The target is hypoxanthine phosphoribosyltransferase from Candidatus Woesearchaeota.

Target sequence: MKHFVRCDELLLDSMRLARKVWNSGYRPTYLLALWRGGTPIGVCVHEFFKRKGESMNHLAIKAESYLVKNGGKDNEIVQLGPMNIKICPGDRLLIVDDVYASGAQIERLLDVLRERVKLKDVEARIAVLYHKPQDNGATPDYFLHETQDFIVFPHELTQMNDAELGEHEPEVAQLLHGD

Starting binder sequence: MLSEEEKKELLRLLLKVADRLVEVFERIRKKNGDDDDDDDDDEMLIMAYRMRRFIRRNPKKVIKAFDKLS

Predicted structure:
């Protein structure tokens, strides 16, 4: 089953996620927003914290999906985009994404990051909108919703057929089909 | 539940977020110029423009939706 996220829903949920992190008492010094879906959420969290008087050094990370060769054609490659990373002892990371399932991509990202900055014990917490529980029991530190549905975010227009587009994005459907 | 000051603050924050998203995605698109994968960058920028336009044109709807969820 598909769950379609509207633009206003995404913005409001992102503010709720930011409030949840804030209310936990965690005060990250770096925010790492994962491309693509994590970036708008990360900007919301950043602006929420700035409004509360907490500045962060933050980067929108363009991390491409890892493609793992598993005897097939898939590879997972994590690439940290061009960025100025100056993480010091005592820094606290917040990783922001849209969906968290197995957590394997984020764990690999953290391994690569810690090796590059040579800080093995950098504290990191994970905040997402949607948790999709898996058998491995991995869970993010913060989430708003749990689901097993396939989630279609507002930037993923190509994931909608014509009927879905007409229902969930009628203004876009009107422009594409001309009524 | 939100006071009038809180509603103005929320709207200002959401508009700032939308403006920041447009800026971020325009910058990313500019860096990726001739990349064959620029369809992804275009979708993100379109989303950012839609969010900004929605908030600017529908401030009362945005605030009302947030009040319902609070």
């Amino acid at each position: 089953m598909k769950h379609f996220v509207r633009c206003d829903e995404l913005l409001l949920d992102s503010m709720r996620l930011a409030r949840k992190v804030w209310n936990s008492g965690y005060r990250p010094t770096y925010l790492l927003a994962l491309w693509r879906g994590g970036t708008p959420i990360g900007v919301c969290v950043h602006e929420f914290f700035k409004r509360k008087g907490e500045s962060m050094n933050h980067l929108a990370i363009k991390a491409e999906s890892y493609l793992v060769k598993n005897g097939g054609k898939d590879n997972e490659i994590v690439q940290l985009g061009p960025m100025n990373i100056k993480i010091c002892p005592g820094d606290r990371l917040l990783i922001v994404d849209d969906v968290y399932a197995s957590g394997a991509q984020i764990e690999r990202l953290l391994d690569v990051l810690r090796e590059r900055v040579k800080l093995k014990d950098v504290e990191a917490r994970i905040a997402v909108l949607y948790h999709k529980p898996q058998d491995n029991g991995a869970t993010p530190d913060y989430f708003l919703h749990e689901t097993q549905d396939f989630i279609v975010f507002p930037h993923e227009l190509t994931q909608m057929n014509d009927a879905e587009l007409g229902e969930h994005e009628p203004e876009v459907a009107q422009l594409l089909h001309g009524d | 539940m939100l006071s009038e000051e809180e509603k103005k603050e929320l709207l200002r924050l959401l508009l700032k977020v939308a403006d920041r998203l447009v800026e971020v995605f325009e910058r990313i698109r500019k860096k990726n110029g001739d990349d064959d994968d620029d369809d992804d960058d275009d979708e993100m920028l379109i989303m950012a423009y839609r969010m900004r336009r929605f908030i600017r044109r529908n401030p009362k709807k945005v605030i009302k939706a947030f009040d319902k969820l609070s």

All structures and binding effects described here are computed predictions, not experimental measurements.

## Candidate 1

Is R12E/D41T/R50D a favourable change for binding? No, it is predicted to be unfavourable. The substitutions reverse charges on binder helices 1 and 2 and remove an acid from helix 2. Neither this candidate nor the starting design can be placed reliably on the target, so contacts cannot explain the result. The starting design remains the template, the best design so far, on which the next candidate is built.

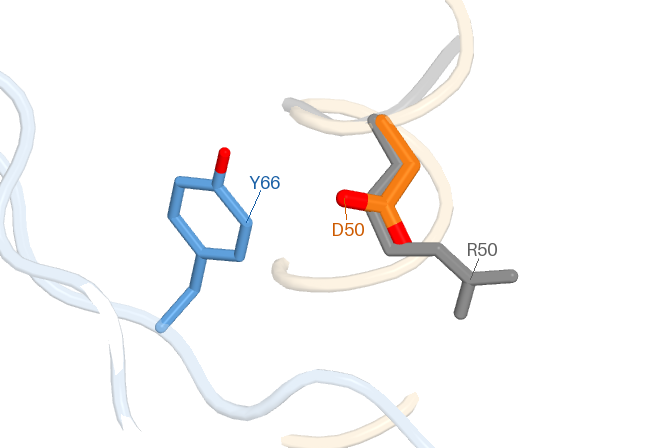
R50D near target Tyr66, with the old binder laid onto the new pose; close-ups show the old side chain in gray, the new in orange and target residues in blue. Throughout, dashed lines are the polar contacts of just the one model drawn; some don't hold up in repeat predictions, and the text doesn't count them.

## Candidate 2

Does L21S/N32Y/D40Y leave affinity intact? No, predicted affinity drops. Binder helix 1 trades a hydrophobic leucine for a small polar serine, and helices 1 and 2 each gain a tyrosine. The binder's placement stays uncertain, and no single substitution can be blamed.

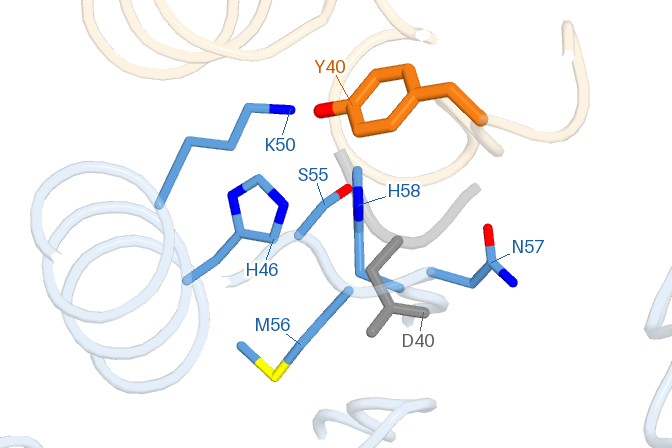
D40Y near target His46, Lys50 and Ser55 through His58, with the old binder laid onto the new pose.

## Candidate 3

Does L13D damage the interface? Yes, binding is expected to suffer. Aspartate replaces a hydrophobic side chain on binder helix 1 with a charge and generally favours helices less than leucine. Either could matter, but there are no dependable contacts to judge by.

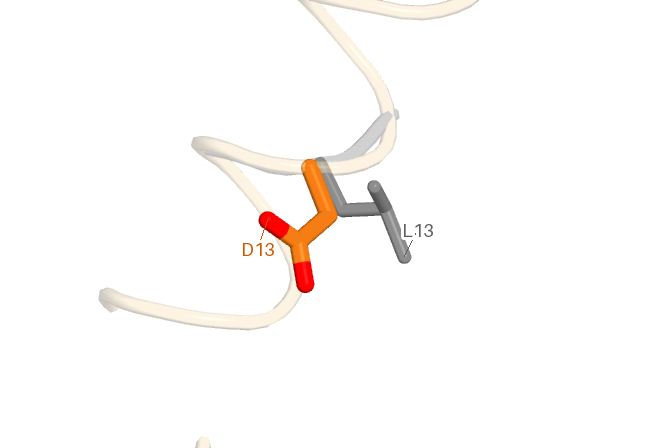
L13D, with the old binder laid onto the new pose and no target residue close enough to draw.

## Candidate 4

True or false: with L21M, the binder no longer binds as well as the template? False; it is predicted to bind better. The binder now has a well-defined placement, with Met21 on helix 1 resting against target Pro40 and Val43. Methionine's longer, flexible chain may fit this hydrophobic patch better than branched leucine. This candidate becomes the template.

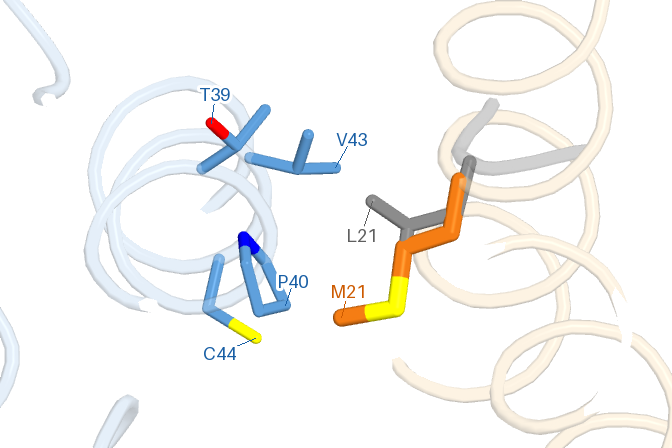
L21M beside target Thr39, Pro40, Val43 and Cys44.

## Candidate 5

Could you say whether L69M favours binding? No, the modelled effect is unfavourable. On binder helix 3, Leu69 lies against target Arg16. Methionine keeps that contact and also reaches target Leu12, so the contacts do not explain the decline. Leu69 stays.

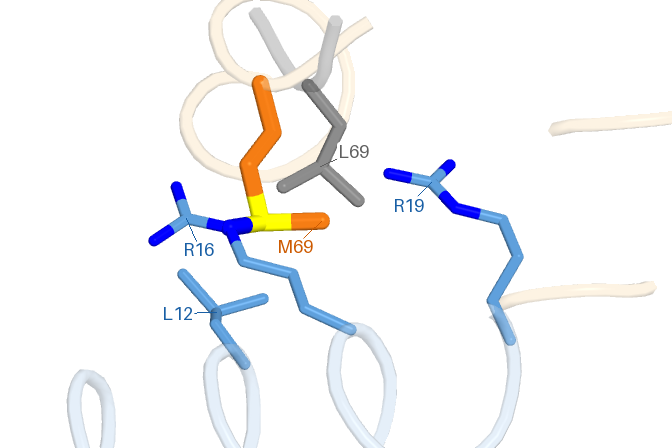
L69M beside target Leu12, Arg16 and Arg19.

## Candidate 6

Does D40E preserve the binder's affinity? No, computed affinity falls. On binder helix 2, either acid touches target Arg36 and forms a salt bridge and a backbone hydrogen bond with it.

The differences lie elsewhere. Binder Arg20 and Arg27 lose hydrogen bonds to the backbone of target Leu80 and Gln79, respectively, and binder Val24 leaves Leu80. Binder Arg12 also approaches the like-charged target Arg51. The longer acid may shift the binder at helix 1's expense, and the template is unchanged.

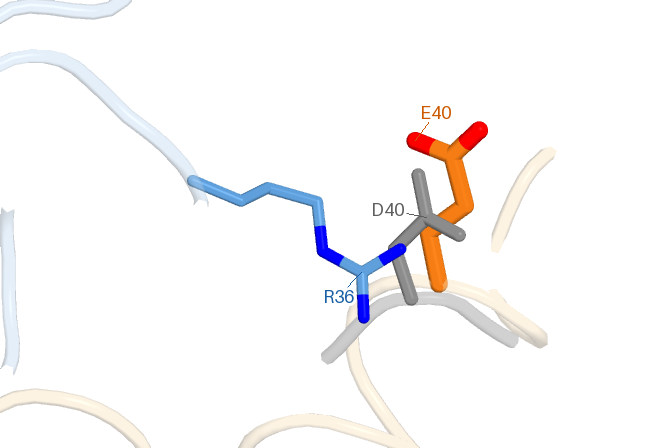
D40E beside target Arg36.

## Candidate 7

Can you tell whether L69N harms the interface? Yes, predicted binding suffers. Asparagine touches target Arg16 as leucine does, while binder Lys31 loses contact with target Val78. That distant loss, or asparagine's weaker preference for helices, may contribute. The template keeps leucine.

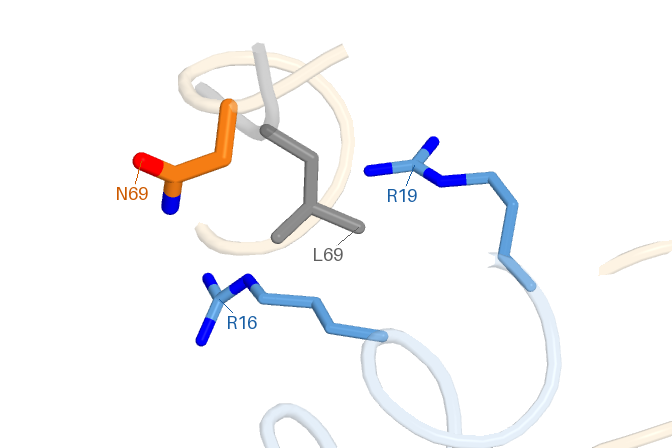
L69N beside target Arg16 and Arg19.

## Candidate 8

True or false: F25H makes the binder bind less well than the template? True, and the predicted loss is large. Phe25 on binder helix 1 nestles against target Trp35, Thr39 and Pro40, whereas the histidine variant cannot be positioned reliably. A smaller, more polar ring probably suits this largely nonpolar patch poorly. Phe25 stays.

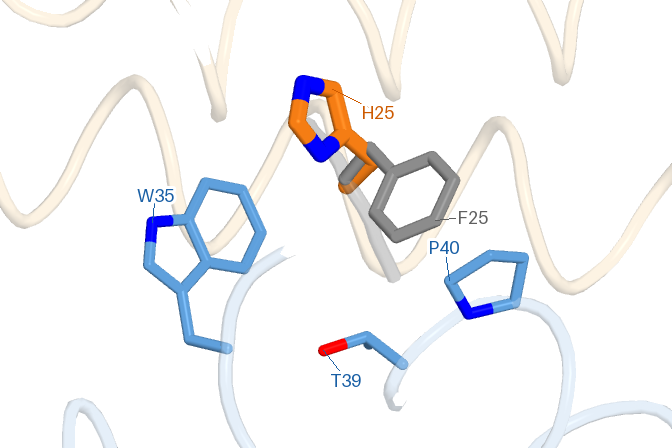
F25H beside target Trp35, Thr39 and Pro40, with the variant laid onto the earlier design's pose.

## Candidate 9

Is L13F a favourable substitution? Yes, it is predicted to favour binding. Both side chains reach from binder helix 1 to target Met15, Glu47 and Arg51. The broad ring may better cover the methionine and the hydrocarbon stems of the charged residues.

Elsewhere, binder Phe66 gains contact with target Leu11, binder Glu9 loses its salt bridge to target Arg51, and binder Arg20 and Val24 lose their links to target Leu80. Phe13 joins the template.

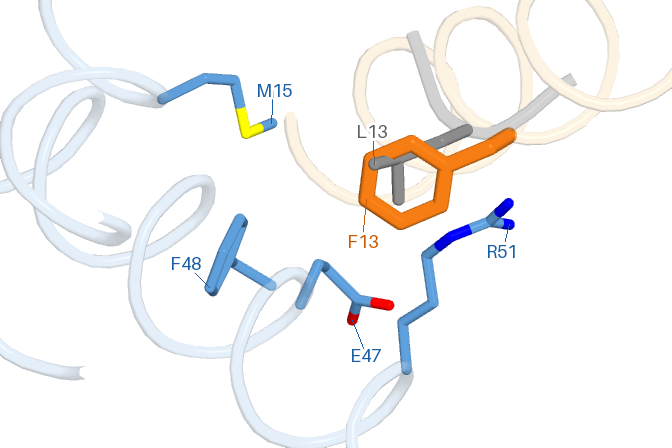
L13F beside target Met15, Glu47, Phe48 and Arg51.

## Candidate 10

Does D38E leave affinity intact? Yes, modelled affinity is about the same. Neither acid at this site on binder helix 2 makes lasting contact with the target, which may explain the tolerance. Binder Leu14 loses contact with target Leu11 at no clear cost. The template keeps Asp38.

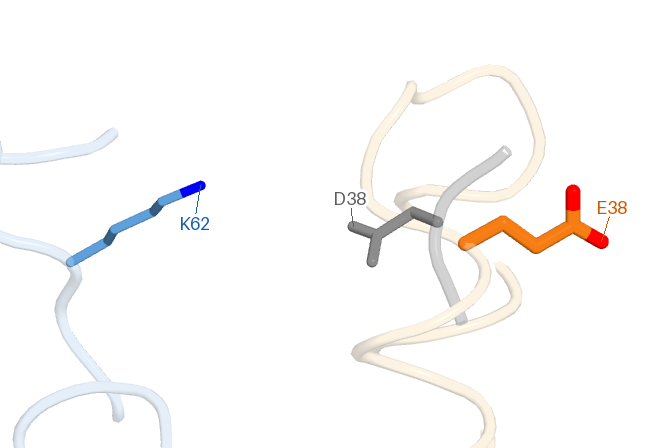
D38E near target Lys62.

## Candidate 11

Would F66M damage the interface? No, binding is expected to hold. Phe66 on binder helix 3 touches target Leu11, Leu12 and Met15. Methionine gives up Leu11 but keeps the others, apparently supplying enough hydrophobic surface. With no clear gain, Phe66 stays.

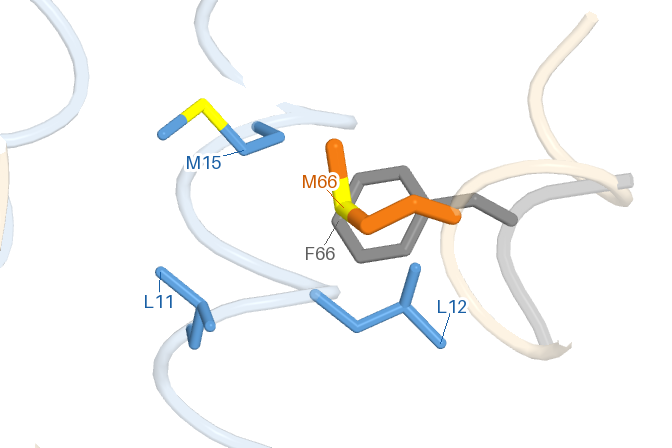
F66M beside target Leu11, Leu12 and Met15.

## Candidate 12

True or false: with I28E, binding falls short of the template's? True, predicted binding is weaker. Both side chains on binder helix 1 meet target Trp35, but a carboxylate is probably a poorer partner for that ring than isoleucine's hydrocarbon. A new salt bridge between binder Arg57 and target Glu171 does not make up the difference. Ile28 stays.

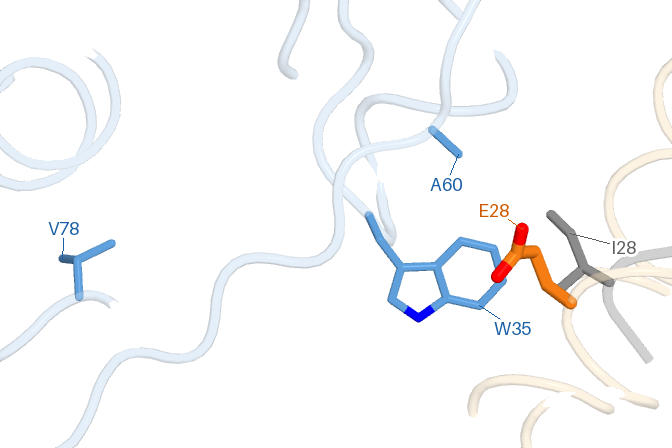
I28E beside target Trp35, Ala60 and Val78.

## Candidate 13

Could you say whether F13I favours binding? No, it is predicted to be strongly unfavourable. Binder Phe13 lies against target Met15, Glu47 and Arg51, and with isoleucine the whole binder's placement becomes uncertain. Since leucine can make those contacts too, shape seems to matter beyond hydrophobicity: isoleucine branches next to the backbone and may fit poorly. Phe13 stays.

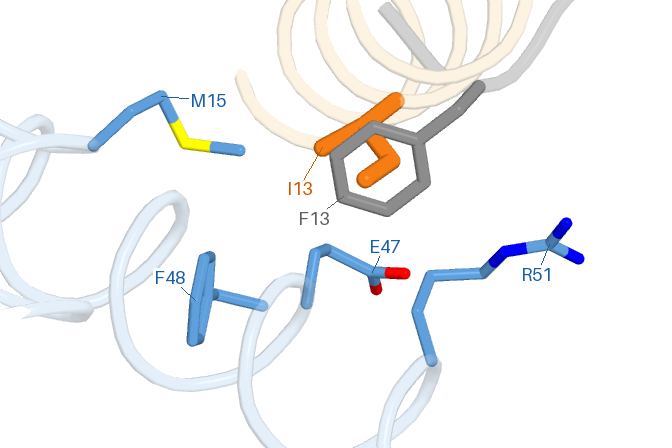
F13I with target Met15, Glu47, Phe48 and Arg51.

## Candidate 14

Does V17T leave affinity unchanged? No, predicted affinity actually increases. On binder helix 1, both residues touch target Met15, Cys44 and Glu47. Threonine has valine's shape, with a hydroxyl that may suit this partly polar site, though no new hydrogen bond appears to support that idea. Thr17 is carried forward.

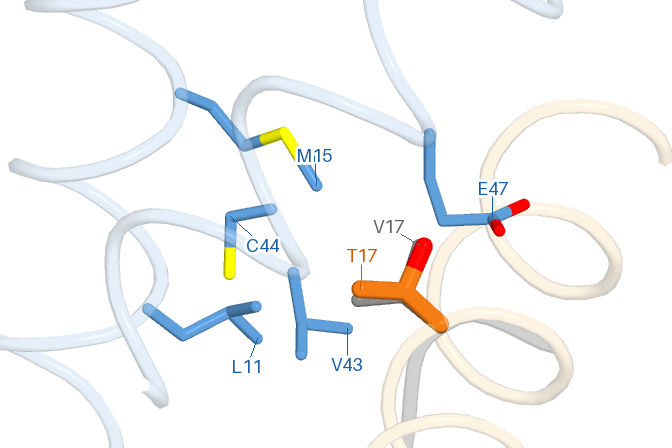
V17T beside target Leu11, Met15, Val43, Cys44 and Glu47.

## Candidate 15

Can you tell whether M47L damages the interface? No, it is expected to benefit binding. Met47 on binder helix 2 sits among target Leu10, Pro40, Pro154 and His155. Leucine keeps these neighbours and adds target Cys7, suggesting that its branched tip fills the site better. Binder Glu9 also regains its salt bridge with target Arg51. Leu47 enters the template.

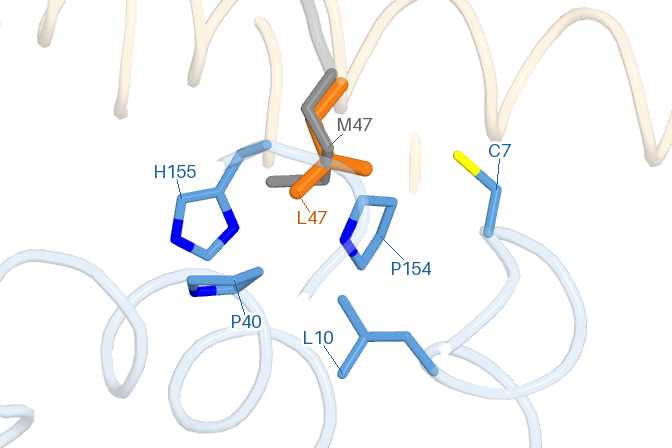
M47L among target Cys7, Leu10, Pro40, Pro154 and His155.

## Candidate 16

True or false: with D40E/D41Y/L69I, the binder no longer binds as well as the template? False; it is predicted to bind better, and all three substitutions are kept.

On binder helix 2, Glu40 retains Asp40's contact and backbone hydrogen bond with target Arg36, but its salt bridge moves from Arg36 to target Lys62. It also touches and hydrogen-bonds to target Trp35. Binder Tyr41 meets Trp35 as Asp41 does, plausibly offering a better, aromatic partner.

On binder helix 3, Leu69 in this template touches target Leu12, Arg16 and Arg19, with a backbone hydrogen bond to Arg19. Ile69 meets target Met15 instead, and binder Lys68 takes over the bond to Arg19. Binder Ile28 and Phe66 pick up target Leu80 and Leu11, respectively, while binder Ala65 leaves target Leu12.

No substitution can take sole credit. D40E alone lowers predicted binding on an earlier template, so it may depend on its neighbours or simply be outweighed here.

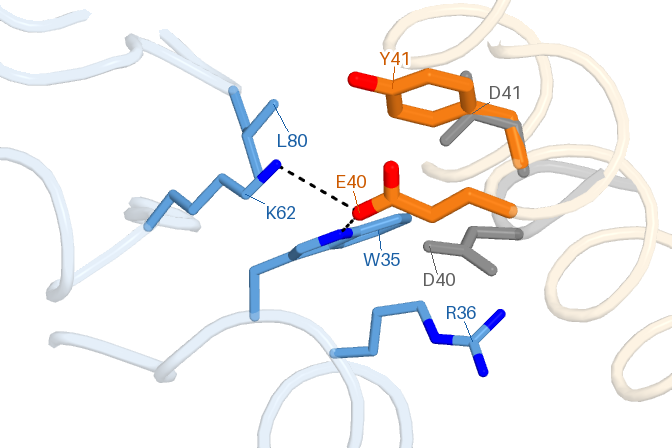
D40E/D41Y beside target Trp35, Arg36, Lys62 and Leu80.

## The resulting design

Candidate 16 is the best overall. It carries L13F/V17T/L21M/D40E/D41Y/M47L/L69I, has a confidently modelled interface and is predicted to bind far better than the starting design.

Final binder sequence: MLSEEEKKELLRFLLKTADRMVEVFERIRKKNGDDDDDDEYDEMLILAYRMRRFIRRNPKKVIKAFDKIS

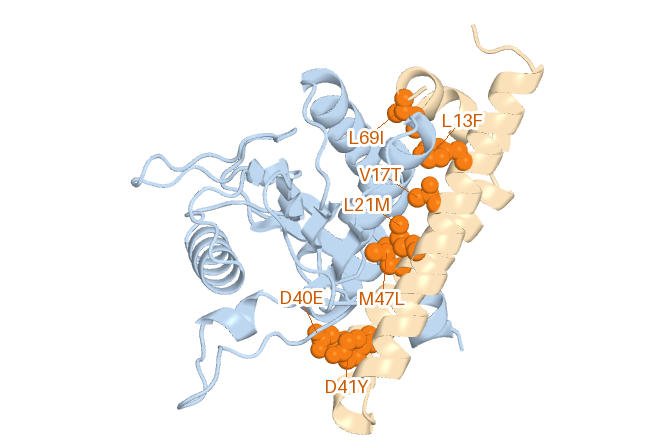
The final complex, with the target in pale blue, the binder in pale orange and side chains that differ from the start as orange spheres.

## What this target wants

The predictions favour a hydrophobic interface with carefully matched shapes. On binder helix 1, they favour aromatic Phe13 against target Met15 and Phe48, small polar Thr17 near target Cys44 and Glu47, and flexible Met21 against target Pro40 and Val43. Binder Phe25 and Ile28 supply nonpolar surface for target Trp35.

On helix 2, branched Leu47 is preferred between target Cys7, Leu10, Pro40 and Pro154. On helix 3, either phenylalanine or methionine serves at position 66, facing target Leu12 and Met15.

Salt bridges accompany this packing: binder Glu9, Glu40, Glu43 and Arg50 pair with target Arg51, Lys62, Arg36 and Glu169, respectively. Binder Glu40, Tyr41 and Ile69 are favoured only as a group.

The predictions argue most strongly against isoleucine at binder position 13 and histidine at 25. They also disfavour aspartate at 13, glutamate at 28, and methionine or asparagine at 69.